Refining a minibinder against the phosphatase KdsC

The target is the bacterial enzyme 3-deoxy-D-manno-octulosonate 8-phosphate phosphatase, or KdsC. The site spans helices, loops and part of a strand, mixing hydrophobic side chains with polar and charged groups.

Target sequence: MKLEQRMQGIQLILSDVDGVMTSGGITYDNQGVETKTFHVRDGMGIKLWQRTGYRFGIITARSSHIVKLRMDELGVDLVRQGAENKLDIAKGIMDEMSLSLEQVCYIGDDLTDMALLENVGLSASVSDGAPEVKKVAHMVTKSAGGQGAIRELVEAILKGQNRWQELLQSYSGS

Starting sequence of the 80-residue minibinder: SSSDAEVDAYLDAESSTKLEVESRMIRLIFLLAKYLPKERAREVRAELEAEIERLRAGGTLEEYERVFRAYLAIYREAKQ

Here is the predicted structure of the unmutated complex.
Amino acid sequence: MKLEQRMQGIQLILSDVDGVMTSGGITYDNQGVETKTFHVRDGMGIKLWQRTGYRFGIITARSSHIVKLRMDELGVDLVRQGAENKLDIAKGIMDEMSLSLEQVCYIGDDLTDMALLENVGLSASVSDGAPEVKKVAHMVTKSAGGQGAIRELVEAILKGQNRWQELLQSYSGS
Amino acid sequence: SSSDAEVDAYLDAESSTKLEVESRMIRLIFLLAKYLPKERAREVRAELEAEIERLRAGGTLEEYERVFRAYLAIYREAKQ
């Protein structure tokens, strides 16, 4: 199946957080306070995707209030943290939404993402993802994790669905 | 998540483009899945996805709006 054909069927994008929405750095200050850095273009990408009526969500093995704050800010309510089996979690989301695997896109960066990447209708890796992840992915973004990879993925899918130009026009001031 | 009032306002807003109507139909698919029994939700999703495909192939804005309003009525009844 050609990549554009896979993109046409996508109704749900699921993402890892660390190493995809972030650089993968685990940052603490001297008081042990964790921080995360997200990219503003990914935020706009997620909002553009959600304007289509389609859904975005995250699945992460870690648990972080920072992630909750960011997802709330973006209006993302499909948030699954502390995930031990990402494929099982994704199947639960798909069951709730009456979706098949062919309608799901997943973007990941590391070995814990492999089961999802091998089973979804569209799999993506960030450019700095593990070699094993990049090998199985249908596409590899040019952007590294935390550098706008989600925005790049959303743009590609919207172009494959022939919806990008119309969404773009809403920002041109016609 | 958005409040019920915000969702209702979004669904009731006037549409000026096929993209706007289509986006509301897509949102309606996920809203119907929330309020219908699972088997019915699958049937309605399949029906509405087929209508969207047909409309993408050459539907007019009026045809988009007619399909949207039919499924909006189903959603409104299910939500009660």

Every structure and binding outcome here comes from computation rather than experiment. The binder meets KdsC mainly through its second and third helices. Each design makes one or more swaps in the current lead, the best design so far, and replaces it only if predicted to bind better.

E22Y may render the binder far less potent than the starting design, according to the prediction. Binder E22, on helix 2, forms a salt bridge with target R163, whereas the tyrosine variant cannot be placed reliably. Losing the negative charge opposite that arginine is a plausible cause.

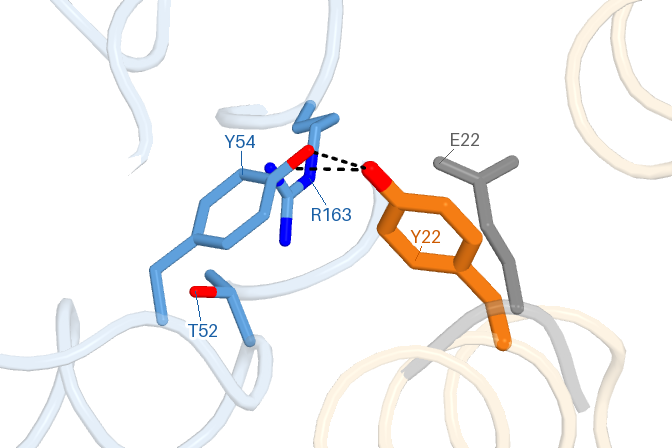
E22Y beside target T52, Y54 and R163, with the old side chain gray, the new one orange and target residues blue. Each close-up shows one of several predicted models, with close polar atoms joined by dashes; some don't hold up in repeat predictions, and the text doesn't count them.

The way I see it, T17N/L19S/S23A/I26H is a large predicted loss for binding. Binder T17 lies in a loop without steady contact. On helix 2, L19 rests against target E166 and L167, S23 hydrogen-bonds to target R163 and the backbone of R51 and T52, and I26 covers target G53 and Y54. The swaps remove a hydroxyl at 23 and two hydrophobic side chains, but no dependable pose emerges, and no single swap can be blamed.

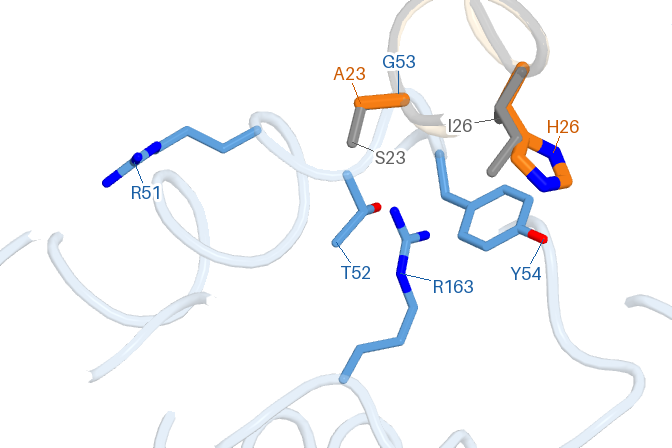
I26H and S23A, laid onto the earlier pose, with target R51, T52, G53, Y54 and R163.

When L19Y is introduced, the modelled complex is far weaker. The leucine's contacts with target E166 and L167 give way to an uncertain pose. Either the ring's bulk or its hydroxyl could be responsible.

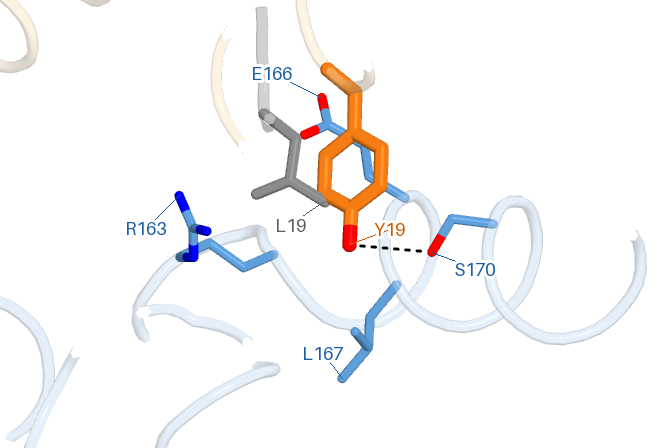
L19Y with target R163, E166, L167 and S170.

R42K is predicted to leave the binder about as potent as the current lead. On helix 3, the arginine has no steady partner and the lysine only grazes target S98, so exchanging positive side chains here seems to matter little.

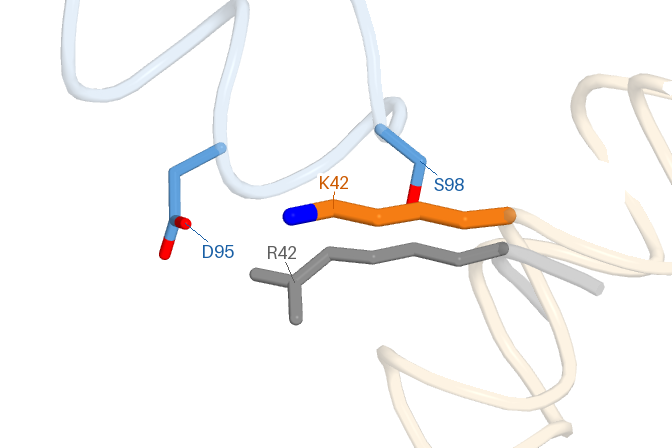
R42K with target D95 and S98.

I read R56K as a non-event for computed binding. Binder R56, on helix 3, hydrogen-bonds to target Y54 but sits near the like charge of target R163. Lysine does neither, so a lost bond and relieved repulsion may cancel. Elsewhere, binder E49 loses its bond to target Q103, and binder R27 nears the positive target R55.

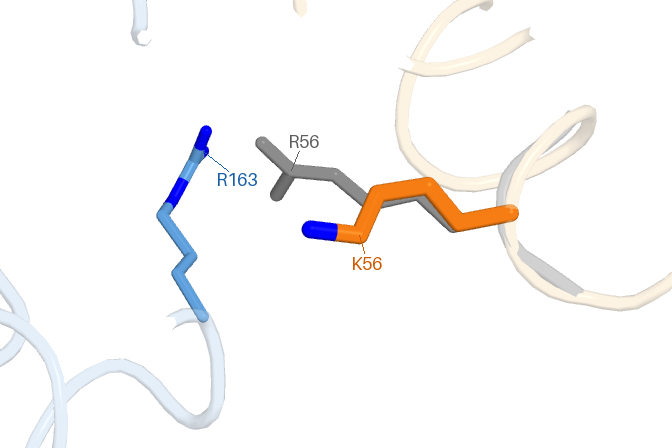
R56K near target R163, with the old binder laid onto the new pose.

With A41W, the predicted complex is weaker. This helix 3 alanine just brushes target S98. Tryptophan may be too large for the space, though there is no trustworthy pose to confirm it.

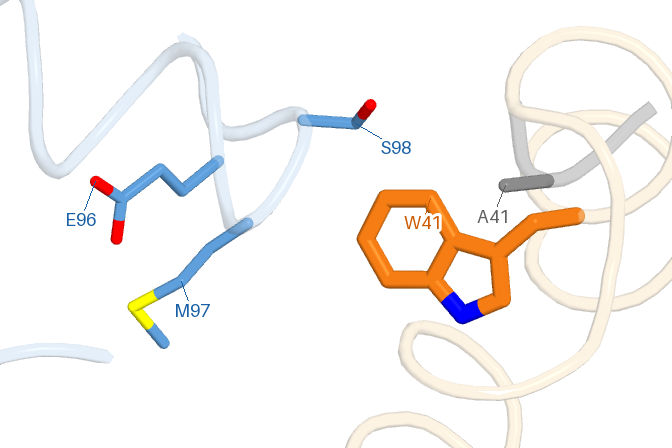
A41W with target E96, M97 and S98.

I26K is expected to make the binder far less potent. Isoleucine lies against target G53 and Y54, while the lysine variant finds no settled placement. Burying a charge against glycine and an aromatic ring is probably costly, particularly near target R163.

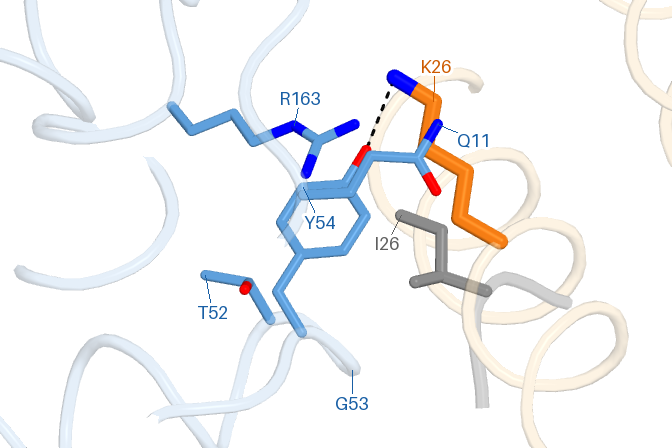
I26K with target Q11, T52, G53, Y54 and R163.

To my eye, S1E/E22Q/R27K/E49K is a large loss for modelled binding. In the current lead, loop residue S1 touches target D77, E22 pairs with target R163, R27 on helix 2 skims target G53, and E49 on helix 3 hydrogen-bonds to target Q11 and Q103. The variant's pose is unresolved. Neutralizing position 22 and reversing the charge at 49 are both suspects, but their effects cannot be separated.

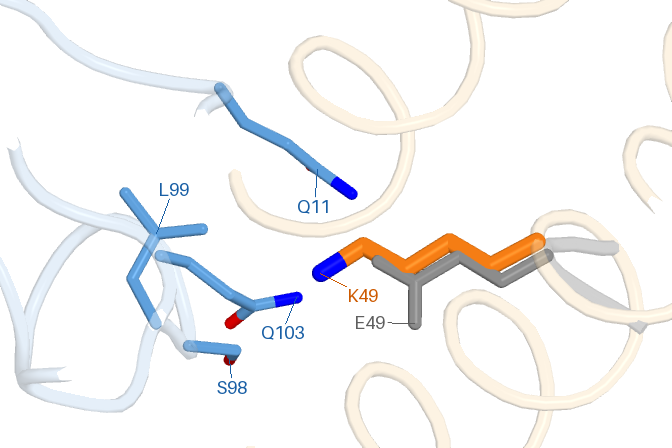
E49K, laid onto the earlier pose, with target Q11, S98, L99 and Q103.

When E49D is introduced, the computed complex is tighter, and this design replaces the starting one as the current lead. Aspartate keeps the glutamate's hydrogen bonds to target Q11 and Q103, so the contacts alone do not explain the gain. A shorter side chain may give up less freedom in making the same bonds.

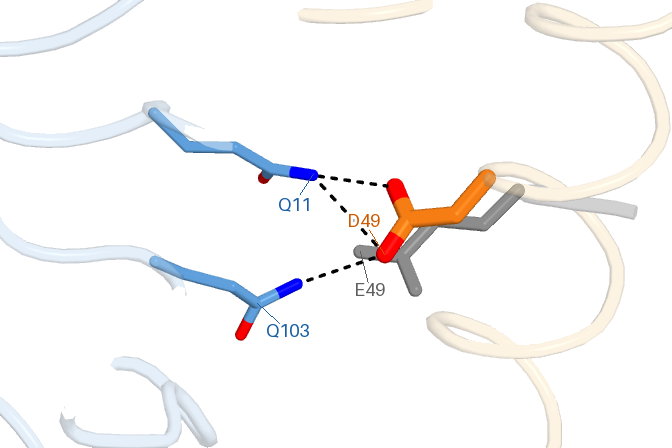
E49D with target Q11 and Q103.

I26H may render the binder far less potent, by prediction. Histidine keeps the isoleucine's contacts with target G53 and Y54 and even adds a hydrogen bond to Y54. The contacts give no clear reason for the drop, though a partly buried polar ring may fit poorly here.

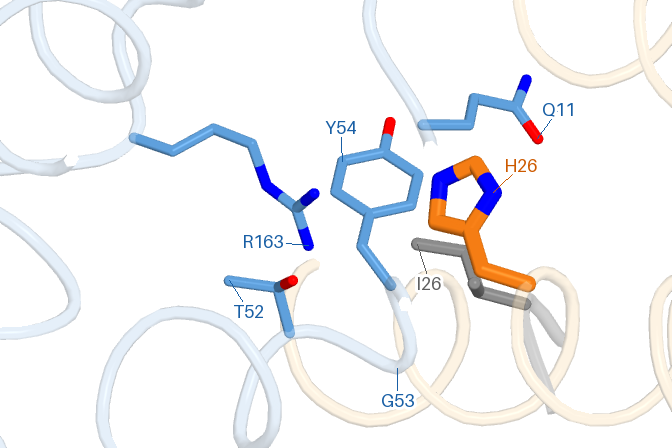
I26H with target Q11, T52, G53, Y54 and R163.

As I see it, L19F is a predicted gain for binding, and it is carried forward. In the current lead, leucine contacts target E166 and L167, with a backbone hydrogen bond to E166. Phenylalanine lacks that bond but keeps both neighbors and also reaches target T52 and R163. A broader nonpolar surface seems to suit this patch, which suggests that tyrosine's earlier trouble lies in its hydroxyl.

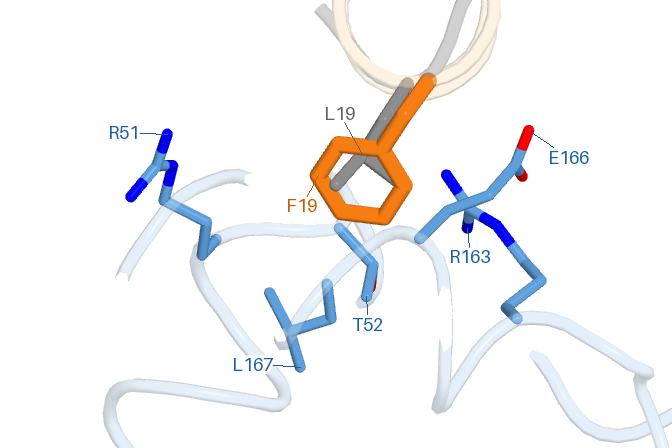
L19F with target R51, T52, R163, E166 and L167.

With S15A, the modelled complex is essentially no different, and the swap is not kept. Neither serine nor alanine at this loop position makes lasting contact with the target.

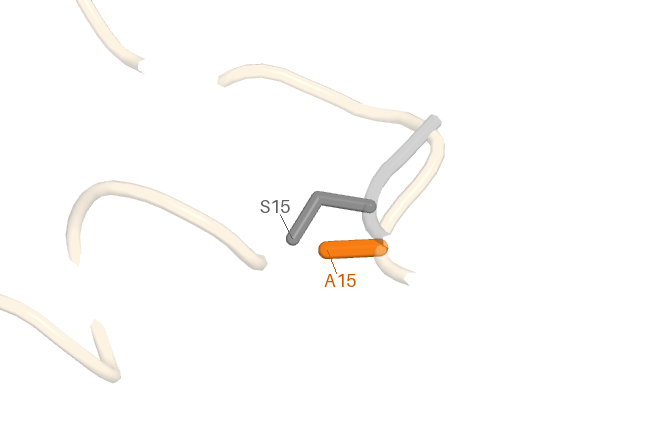
S15A, with no target residue close enough to be drawn.

I29L is predicted to make the binder more potent, and it joins the current lead. Both isomers, on helix 2, only brush target Q11, and binder F30 loses its contact with target L99. The contacts do not account for the gain, although leucine's greater preference for helices might.

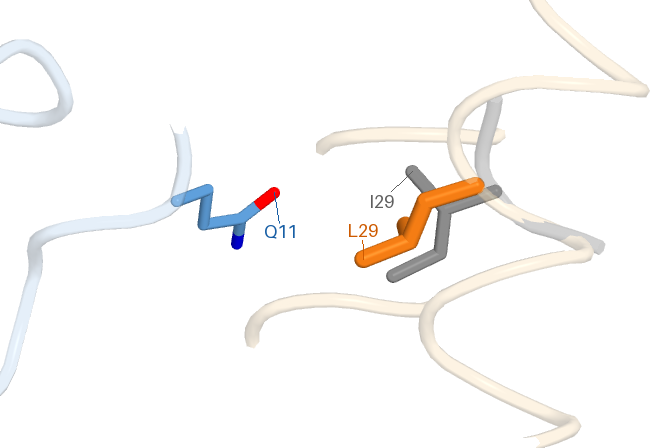
I29L with target Q11.

I take F19V as a loss for computed binding. Valine still meets target E166 and L167 but no longer reaches T52 or R163. The smaller side chain presumably covers too little of the patch, so phenylalanine stays.

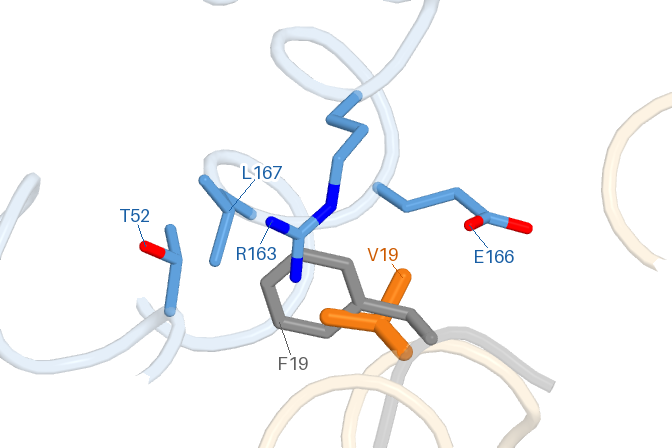
F19V with target T52, R163, E166 and L167.

When T17S/S23A/I26N/R27M is introduced, the predicted complex is tighter, and all four swaps enter the current lead. Binder position 17 still has no steady partner. A23 stays against target T52 but gives up serine's hydrogen bond to target R163. N26 retains the contacts with target G53 and Y54 and adds a hydrogen bond to the T52 backbone, a job well suited to a small neutral amide. M27 grazes target G53, where arginine grazes both Q50 and G53.

The surroundings shift too. Binder R56 trades its bond to target Y54 for bonds to the backbone of Q161 and N162. It also settles against target R163, while binder F19 and E22 stop nestling against that arginine. The new backbone bonds may explain the gain, but no single swap can take the credit.

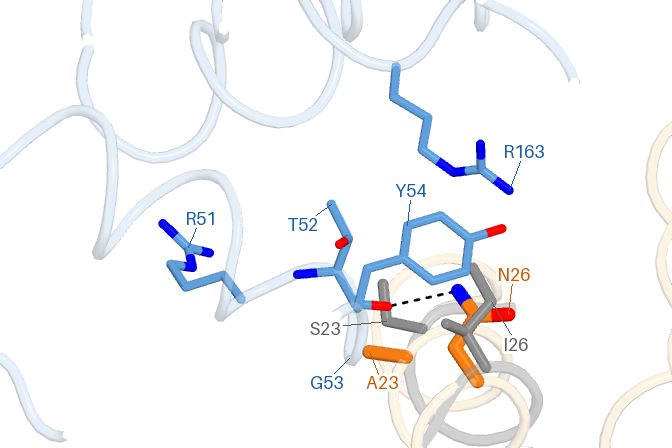
I26N and S23A with target R51, T52, G53, Y54 and R163.

N26Y is expected to leave the binder less potent. Tyrosine covers target G53 and Y54 and reaches Q11, but the bond to the T52 backbone disappears. Binder R56 also loses its bonds to target Q161 and N162. Binder F19 and E22 close in on target R163 again, and F19 reaches target S170, yet this extra contact apparently does not repay the lost bonds.

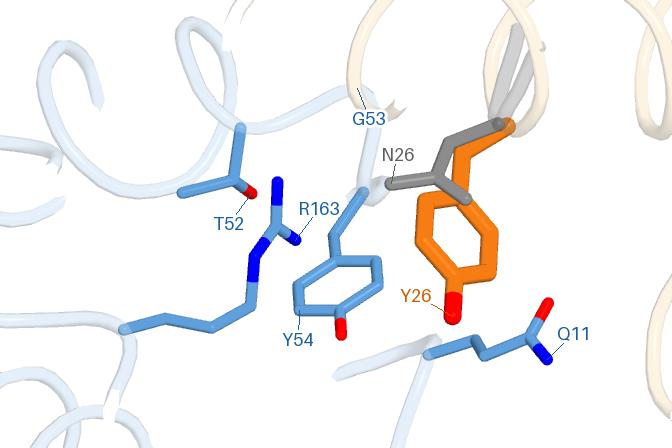
N26Y with target Q11, T52, G53, Y54 and R163.

The way I see it, F30E is a large predicted loss for binding. On helix 2, phenylalanine lies among target Q11, Y54, R55 and M97, while glutamate keeps only R55, with which it forms a salt bridge. Binder A33 loses target M97, and binder R56 loses its backbone bonds, although binder F19 and E22 gain contact with target R163 and binder N26 bonds to target Y54. A charge pair seems a poor substitute for a well-surrounded aromatic ring.

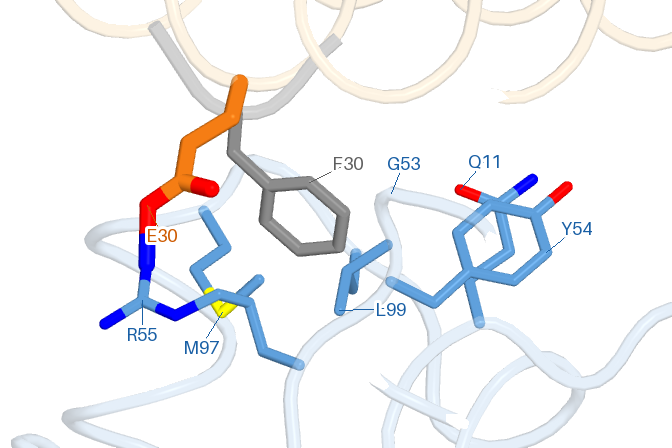
F30E with target Q11, G53, Y54, R55, M97 and L99.

The best design overall carries T17S/L19F/S23A/I26N/R27M/I29L/E49D. It is predicted to bind far better than the start, and its interface is modelled with confidence.

Final sequence: SSSDAEVDAYLDAESSSKFEVEARMNMLLFLLAKYLPKERAREVRAELDAEIERLRAGGTLEEYERVFRAYLAIYREAKQ

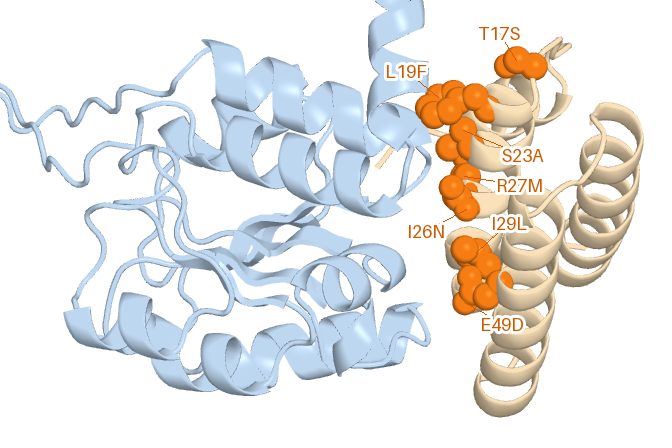
The whole final complex, with the target pale blue, the binder pale orange and side chains that differ from the start as orange spheres.

On binder helix 2, the predictions favor two nonpolar rings: F19 against target R51, T52, E166 and L167, and F30 against target Q11, Y54, R55 and M97. Between them, they favor an acid at 22 to pair with target R163 and a compact, uncharged side chain at 26 over target G53 and Y54. The best design uses asparagine there, with alanine at 23 against target T52, though their advantage over the original residues is seen only within a group of swaps.

On binder helix 3, the predictions favor aspartate over glutamate at 49, facing target Q11 and Q103. Binder K38 pairs with target D95, and binder R45 bonds to target Q11 and the M97 backbone, but neither is tested by a swap. Binder R56 bonds to the target backbone at Q161 and N162, although lysine does about as well in the starting design. At the edge of the interface, leucine is preferred to isoleucine at binder position 29.

The predictions argue against tyrosine or valine at 19, tyrosine at 22, lysine, histidine or tyrosine at 26, glutamate at 30 and tryptophan at 41. At this site, an added hydrogen bond or salt bridge does not by itself mean tighter predicted binding, so weigh each one against the contacts it displaces.